Designing a minibinder against Blattabacterium cuenoti acetolactate synthase

A tyrosine on an exposed strand marks this site on acetolactate synthase from Blattabacterium cuenoti, and a helix runs alongside. Nothing here has been made or assayed; all structures and binding effects are predictions.

The target sequence, possibly one domain of the protein: MKQKKFRIRVVGENDNRLLSRILIILNRKNLKILYIHGDMNIKNNLKNEHQYIIDLECFKEQLIQIKKLIEKLIGIICISYHHQPLLMKEPIKNI

The 63-residue starting binder: QDELEKAIEALKEVIKELQELKENDDGFEPDFLEVALETNAEVLPQIEEASQAGPSSFDIRLN

A model of the two together, with the target as the first chain:
Amino acid sequence: MKQKKFRIRVVGENDNRLLSRILIILNRKNLKILYIHGDMNIKNNLKNEHQYIIDLECFKEQLIQIKKLIEKLIGIICISYHHQPLLMKEPIKNI
Amino acid sequence: QDELEKAIEALKEVIKELQELKENDDGFEPDFLEVALETNAEVLPQIEEASQAGPSSFDIRLN
């Protein structure tokens, strides 16, 4: 079994502790966090929503556990993930 | 702008809480507390830098 890279997208309500709660869950599983993008000013019907894009390196089983824990946090609207490919396209042939 | 500052203050409070837990920890969860402190200590300055450049978004590179 080999760890893979995943990207998760989390959308939540305007809660200034939401990022910290997500990080605690990730740290509890000791996952390798590669990158976090946050936007705390996603306007939706007069409300600011938060969007976090997080790149992780972990086993798929760990990702499934993380998704279940995060989606149960108060204020989470949705969470999704996809596997990030290591290669972009088929190799370019030389010669 | 104001949302990033609120998140920064929340992160500072979390770091303080983790430091207090580590100081009072009798060895039950030392690995979690150490990882959590390292992660938050790496995240906080990058969000602080982003608050100077843009009002509502940030990008953080880890490891």

The binder's first two helices face the target's helix and nearby loops, while its terminal strand pairs with the strand carrying target Y35. Each step mutates the reference, the best design so far, beginning with the starting binder. Mutations always refer to the binder.

Q: Is I60M/N63Q predicted to bind better than the reference, worse, or the same?

A: Worse, so neither mutation is kept. On the binder's strand, M60 retains isoleucine's backbone hydrogen bond and packing with target I36. At the tail, Q63 rests against target K32, which asparagine only grazes. The contacts do not explain the decline, although methionine is generally less suited to strands than isoleucine.

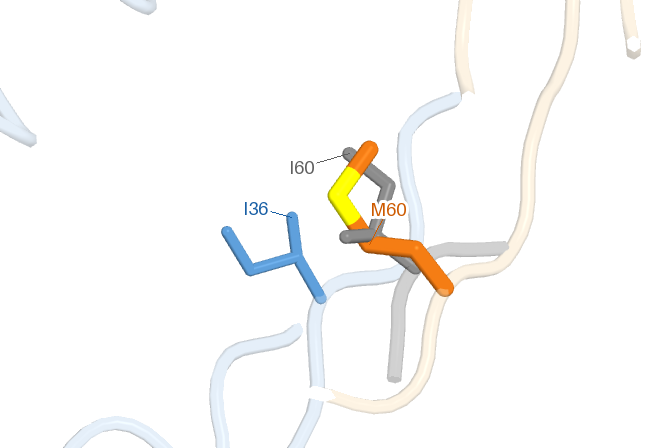
I60M beside target I36, with the old side chain gray, the new one orange and target residues blue. These views use one predicted model apiece and draw its polar contacts as dashes; the text counts only contacts that most of the models share.

Q: Is it correct to say that F32K is predicted to outperform the reference?

A: No, it underperforms. F32, on the binder's second helix, lies against target I24, N27 and R28. With lysine there, no reliable binding arrangement emerges. Losing a broad nonpolar ring and bringing positive charge near target R28 may both contribute.

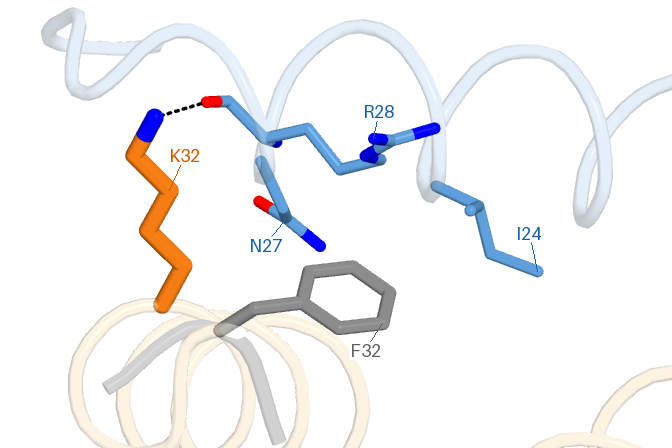
F32K with target I24, N27 and R28.

Q: What is the predicted binding consequence of E29D/F32Y?

A: Reduced binding. Binder loop residue E29 forms a salt bridge with target R28, whereas the shorter aspartate finds no lasting partner. Y32 still touches target N27 and R28 but leaves I24, and the bridge from binder E17 to target R17 also disappears. Shorter reach or the added hydroxyl could be responsible.

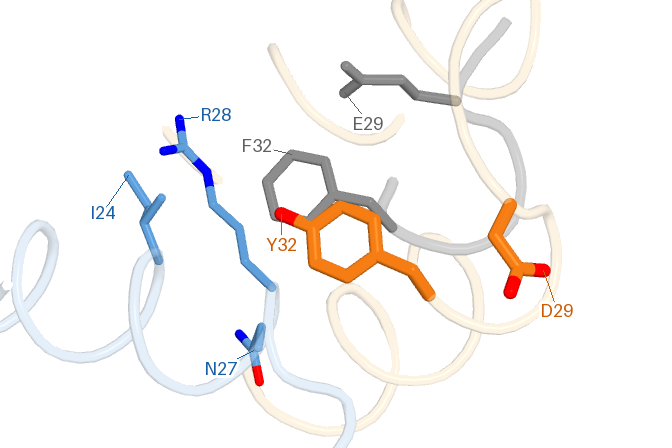
E29D/F32Y with target I24, N27 and R28.

Q: Should F32I bind better, worse, or the same as the reference?

A: Worse, by prediction. Isoleucine only brushes target N27 and R28 and loses the ring's contact with I24. The salt bridges from binder E17 and E29 go too. Hydrophobicity alone seems insufficient here, perhaps because a compact branched side chain cannot span the patch.

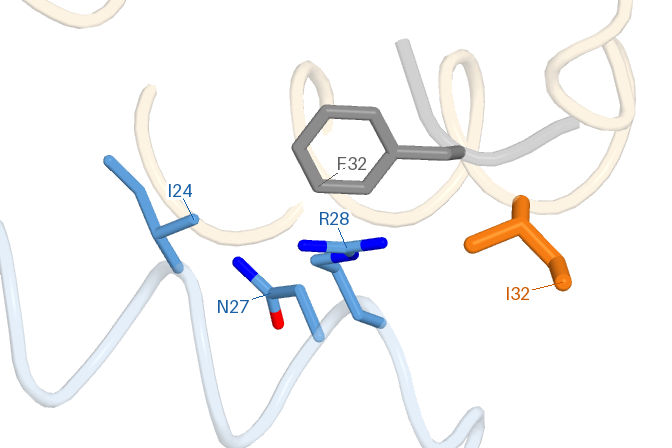
F32I with target I24, N27 and R28.

Q: Is F58I/L62I expected to outperform the reference?

A: No, it underperforms by a wide margin. On the binder's strand, F58 nestles against target L19, G38, M40 and Y52, while L62 touches target I33 and pairs its backbone with L34. The variant has no dependable placement. Branching close to the backbone may fit poorly at either position, but the effects cannot be separated.

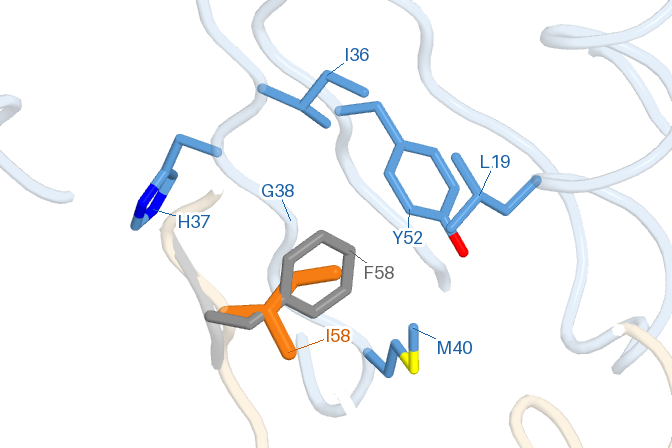
F58I with target L19, I36, H37, G38, M40 and Y52.

Q: How does A10L affect predicted binding?

A: Binding is reduced. On the first helix, alanine touches target N16, and leucine extends to R17 as well. However, binder E13 and E17 lose their salt bridges to target R17, and binder E29 loses its bridge to R28. The added bulk may displace the arginine or shift the helix.

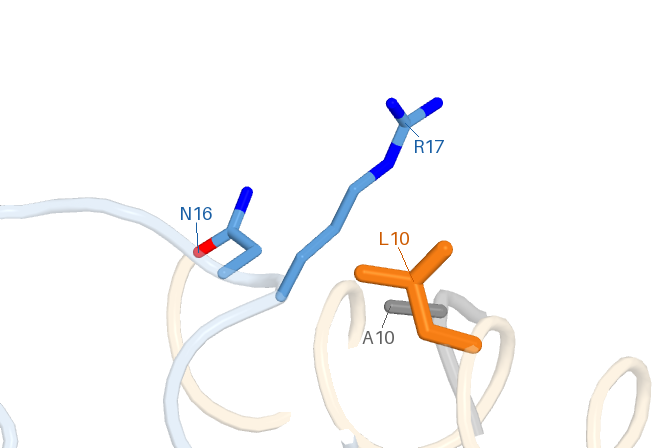
A10L with target N16 and R17.

Q: Is S56D better, worse, or the same as the reference in predicted binding?

A: Better, and it becomes the reference. In the loop before the binder's strand, both serine and aspartate make a backbone hydrogen bond with target M40 and touch N41. Binder V14 newly meets target S20, but that also happens in the weaker I60M/N63Q variant. The contacts leave the gain unexplained.

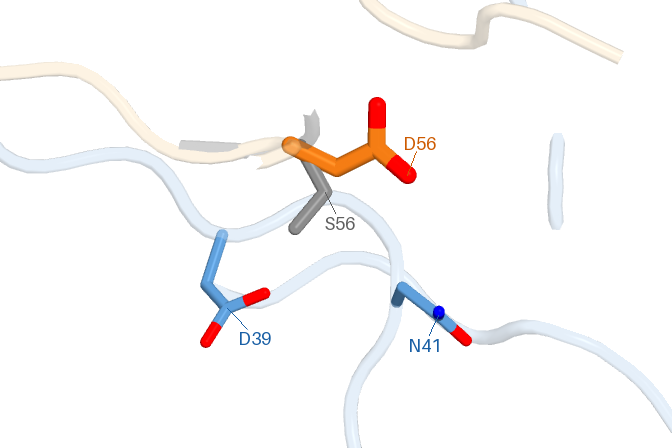
S56D with target D39 and N41.

Q: Is it correct that R61Y outperforms the reference in predicted binding?

A: No, performance is about on par, and the reference stays. Arginine and tyrosine both lie against target Y35 from the binder's strand. Each has a flat group that can cover a ring, which suggests that positive charge is dispensable here.

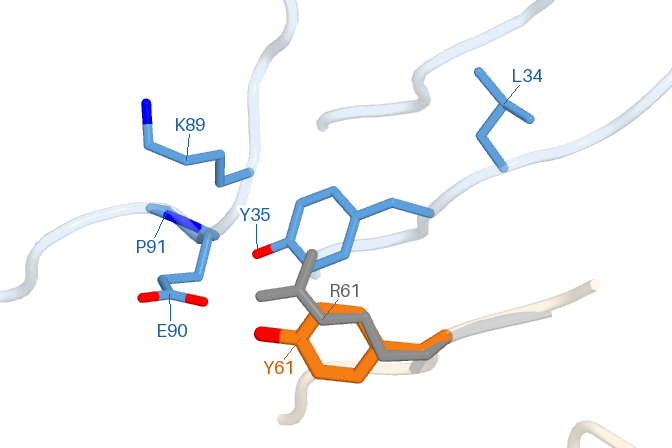
R61Y with target L34, Y35, K89, E90 and P91.

Q: What does A7I do to predicted binding?

A: It enhances binding and is carried forward with S56D. On the first helix, alanine touches only target M40, while isoleucine also reaches N16. The larger nonpolar side chain probably fills spare room beside the methionine, without the salt bridge losses seen with A10L.

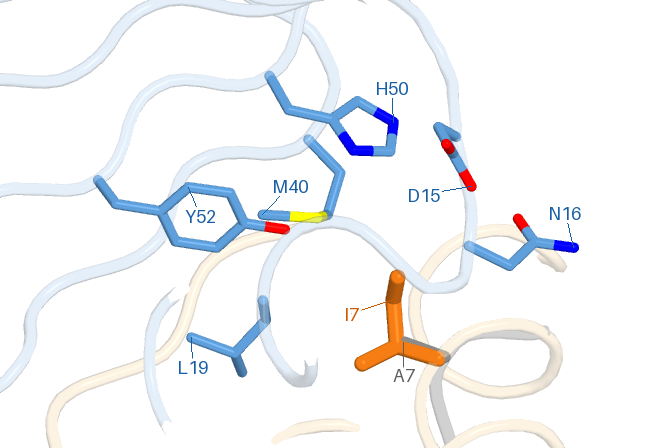
A7I with target D15, N16, L19, M40, H50 and Y52.

Q: Is F58H/I60M expected to bind better, worse, or the same?

A: Far worse. In the reference, binder F58 sits against target G38 and Y52, binder I60 sits against I36, and both make backbone hydrogen bonds across the strand pair. The variant cannot be placed with confidence. Since M60 keeps its contacts in the I60M/N63Q step, suspicion falls on the smaller, more polar histidine, though it is not tested alone.

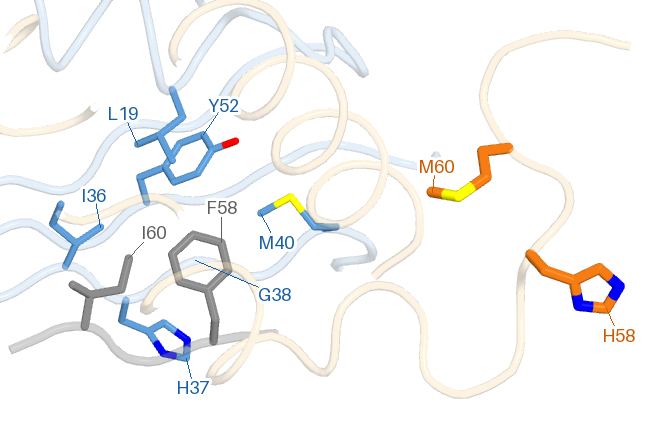
F58H/I60M laid onto the earlier design's pose, with target L19, I36, H37, G38, M40 and Y52.

Q: Does I60V/R61Y outperform the reference in the predictions?

A: Yes, and both mutations are kept. V60 preserves the backbone bond to target I36 but gives up packing against it, while binder F58 and L62 now touch that residue. Y61 covers target Y35 as arginine does. Because R61Y alone is about neutral, the gain plausibly comes from valine letting its neighbors settle closer, or from the combination.

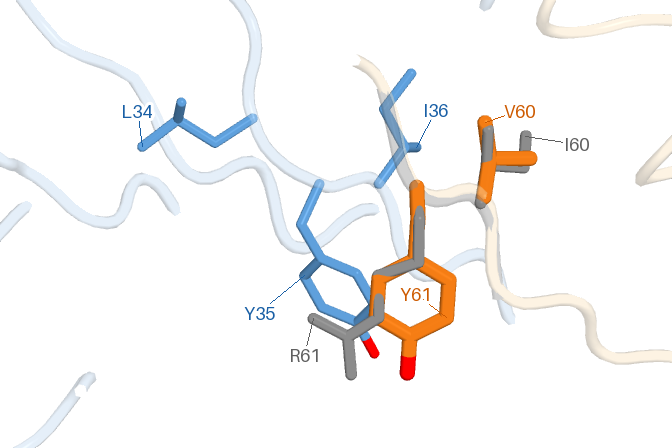
I60V/R61Y with target L34, Y35 and I36.

Q: What is the expected effect of F32Q/L62H on binding?

A: Greatly reduced binding. Q32 trades the ring's packing on target I24, N27 and R28 for a hydrogen bond to the R28 backbone, and binder E29 loses its salt bridge. H62 stays against target I33 and L34 but loses leucine's contact with I36. Both mutations put polar groups on nonpolar surfaces, so either could be costly.

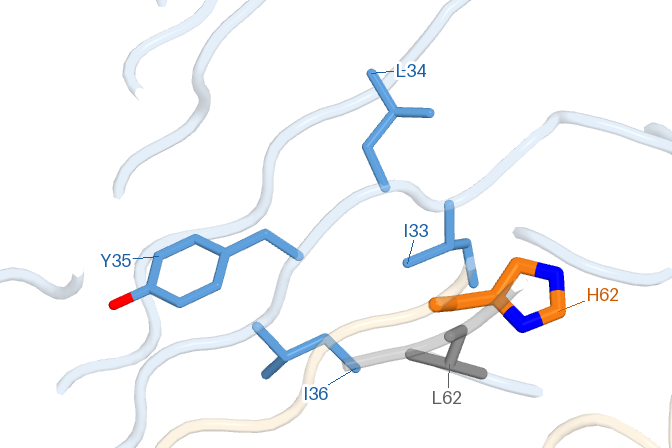
L62H with target I33, L34, Y35 and I36.

Q: Is F32S predicted to be better, worse, or the same?

A: Far worse. Serine makes no lasting contact where phenylalanine covers target I24, N27 and R28. Binder E29 loses its salt bridge, and even the distant binder L62 stops packing against target L34 and I36. The ring appears to help seat the whole binder.

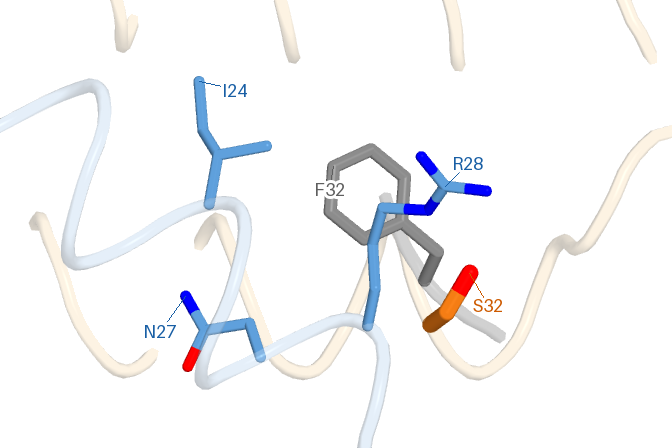
F32S with target I24, N27 and R28.

Q: Is it correct to expect E3D to outperform the reference?

A: No, it is roughly on par and is not kept. At the start of the first helix, aspartate retains glutamate's contact with target M40 and adds a hydrogen bond to H50. An exposed bond like this may gain little over bonding to water.

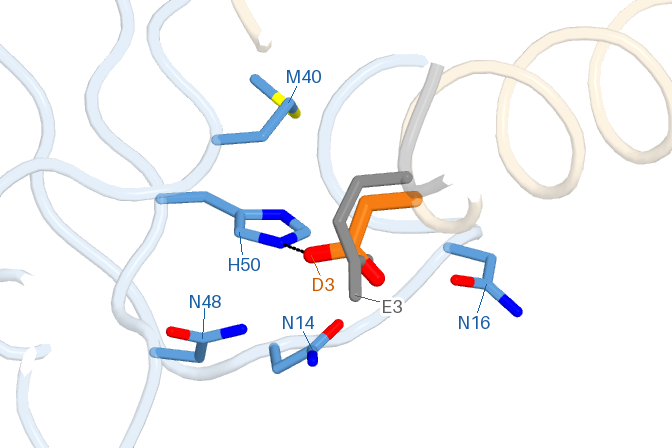
E3D with target N14, N16, M40, N48 and H50.

Q: What is the computed binding consequence of L62Q?

A: Reduced binding. At the end of the binder's strand, glutamine retains the contacts with target I33 and L34, including the backbone bond, but loses I36 just as histidine does. Binder D56 also comes near the like-charged target D39. A polar amide probably suits this nonpolar patch less than leucine.

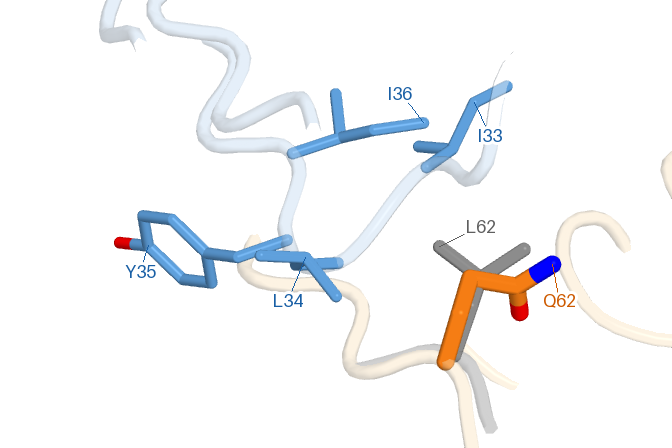
L62Q with target I33, L34, Y35 and I36.

Q: Is F32W/N40H predicted to bind better, worse, or the same?

A: Better, and both mutations join the reference. On the second helix, W32 keeps phenylalanine's packing with target I24 and R28, though not N27. Binder N40 only skims target L23, whereas H40 presses against L23 and S20 and hydrogen bonds to S20. These may outweigh the loss of the binder's E29 salt bridge and K6 contact with target N16, but neither mutation can be credited alone.

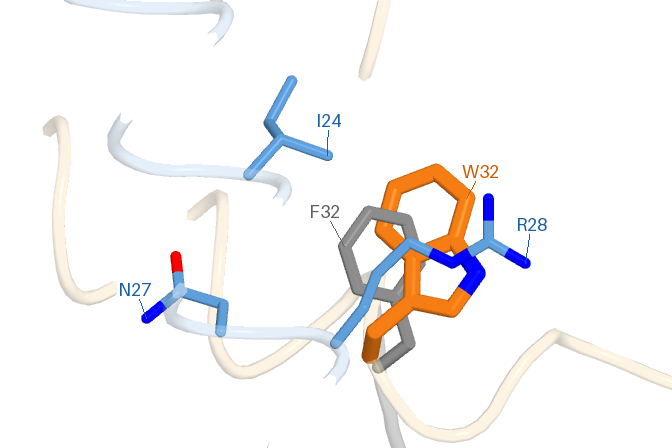
F32W with target I24, N27 and R28.

Q: Is D59S expected to outperform the reference?

A: No, it is about level, so D59 stays. From the binder's strand, both aspartate and serine hydrogen bond to target Y35 and H37 and rest against Y35. A short hydrogen-bonding side chain seems sufficient, with or without charge.

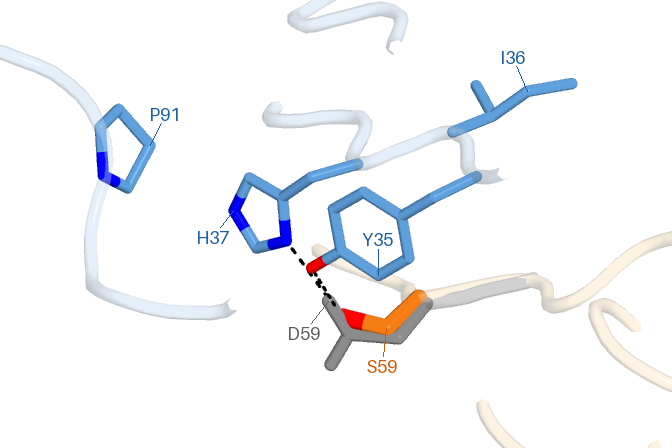
D59S with target Y35, I36, H37 and P91.

The best design carries A7I/F32W/N40H/S56D/I60V/R61Y. It is predicted to bind far better than the starting binder, and its interface is modelled with confidence.

Its sequence: QDELEKIIEALKEVIKELQELKENDDGFEPDWLEVALETHAEVLPQIEEASQAGPDSFDVYLN

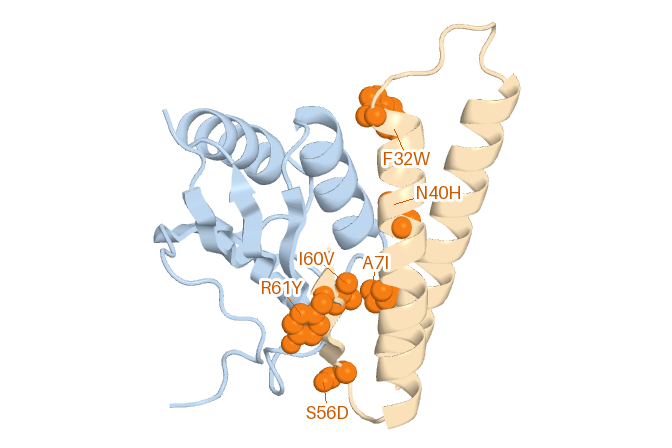
The final complex, with the target pale blue, the binder pale orange and side chains that differ from the start as orange spheres.

The predictions favor a binder strand that pairs with the target backbone at L34, I36 and G38. Along it, they favor phenylalanine at binder position 58 against target G38 and Y52, compact valine at 60 and leucine at 62 against target I33 and I36. Position 59 accepts aspartate or serine, and 61 accepts arginine or tyrosine over target Y35. Aspartate is preferred to serine at 56, despite its nearness to target D39.

On the helices, the predictions favor a large, mostly nonpolar aromatic at binder position 32 over target I24 and R28, with tryptophan succeeding alongside histidine at 40 near target S20 and L23. Isoleucine suits position 7 beside target M40, while alanine at 10 appears to leave room for binder E13 and E17 to pair with target R17.

They argue against small, branched or strongly polar replacements at binder position 32, polar residues at 62 and added bulk at 10. Replacing F58 also looks risky, although it is only changed together with another mutation.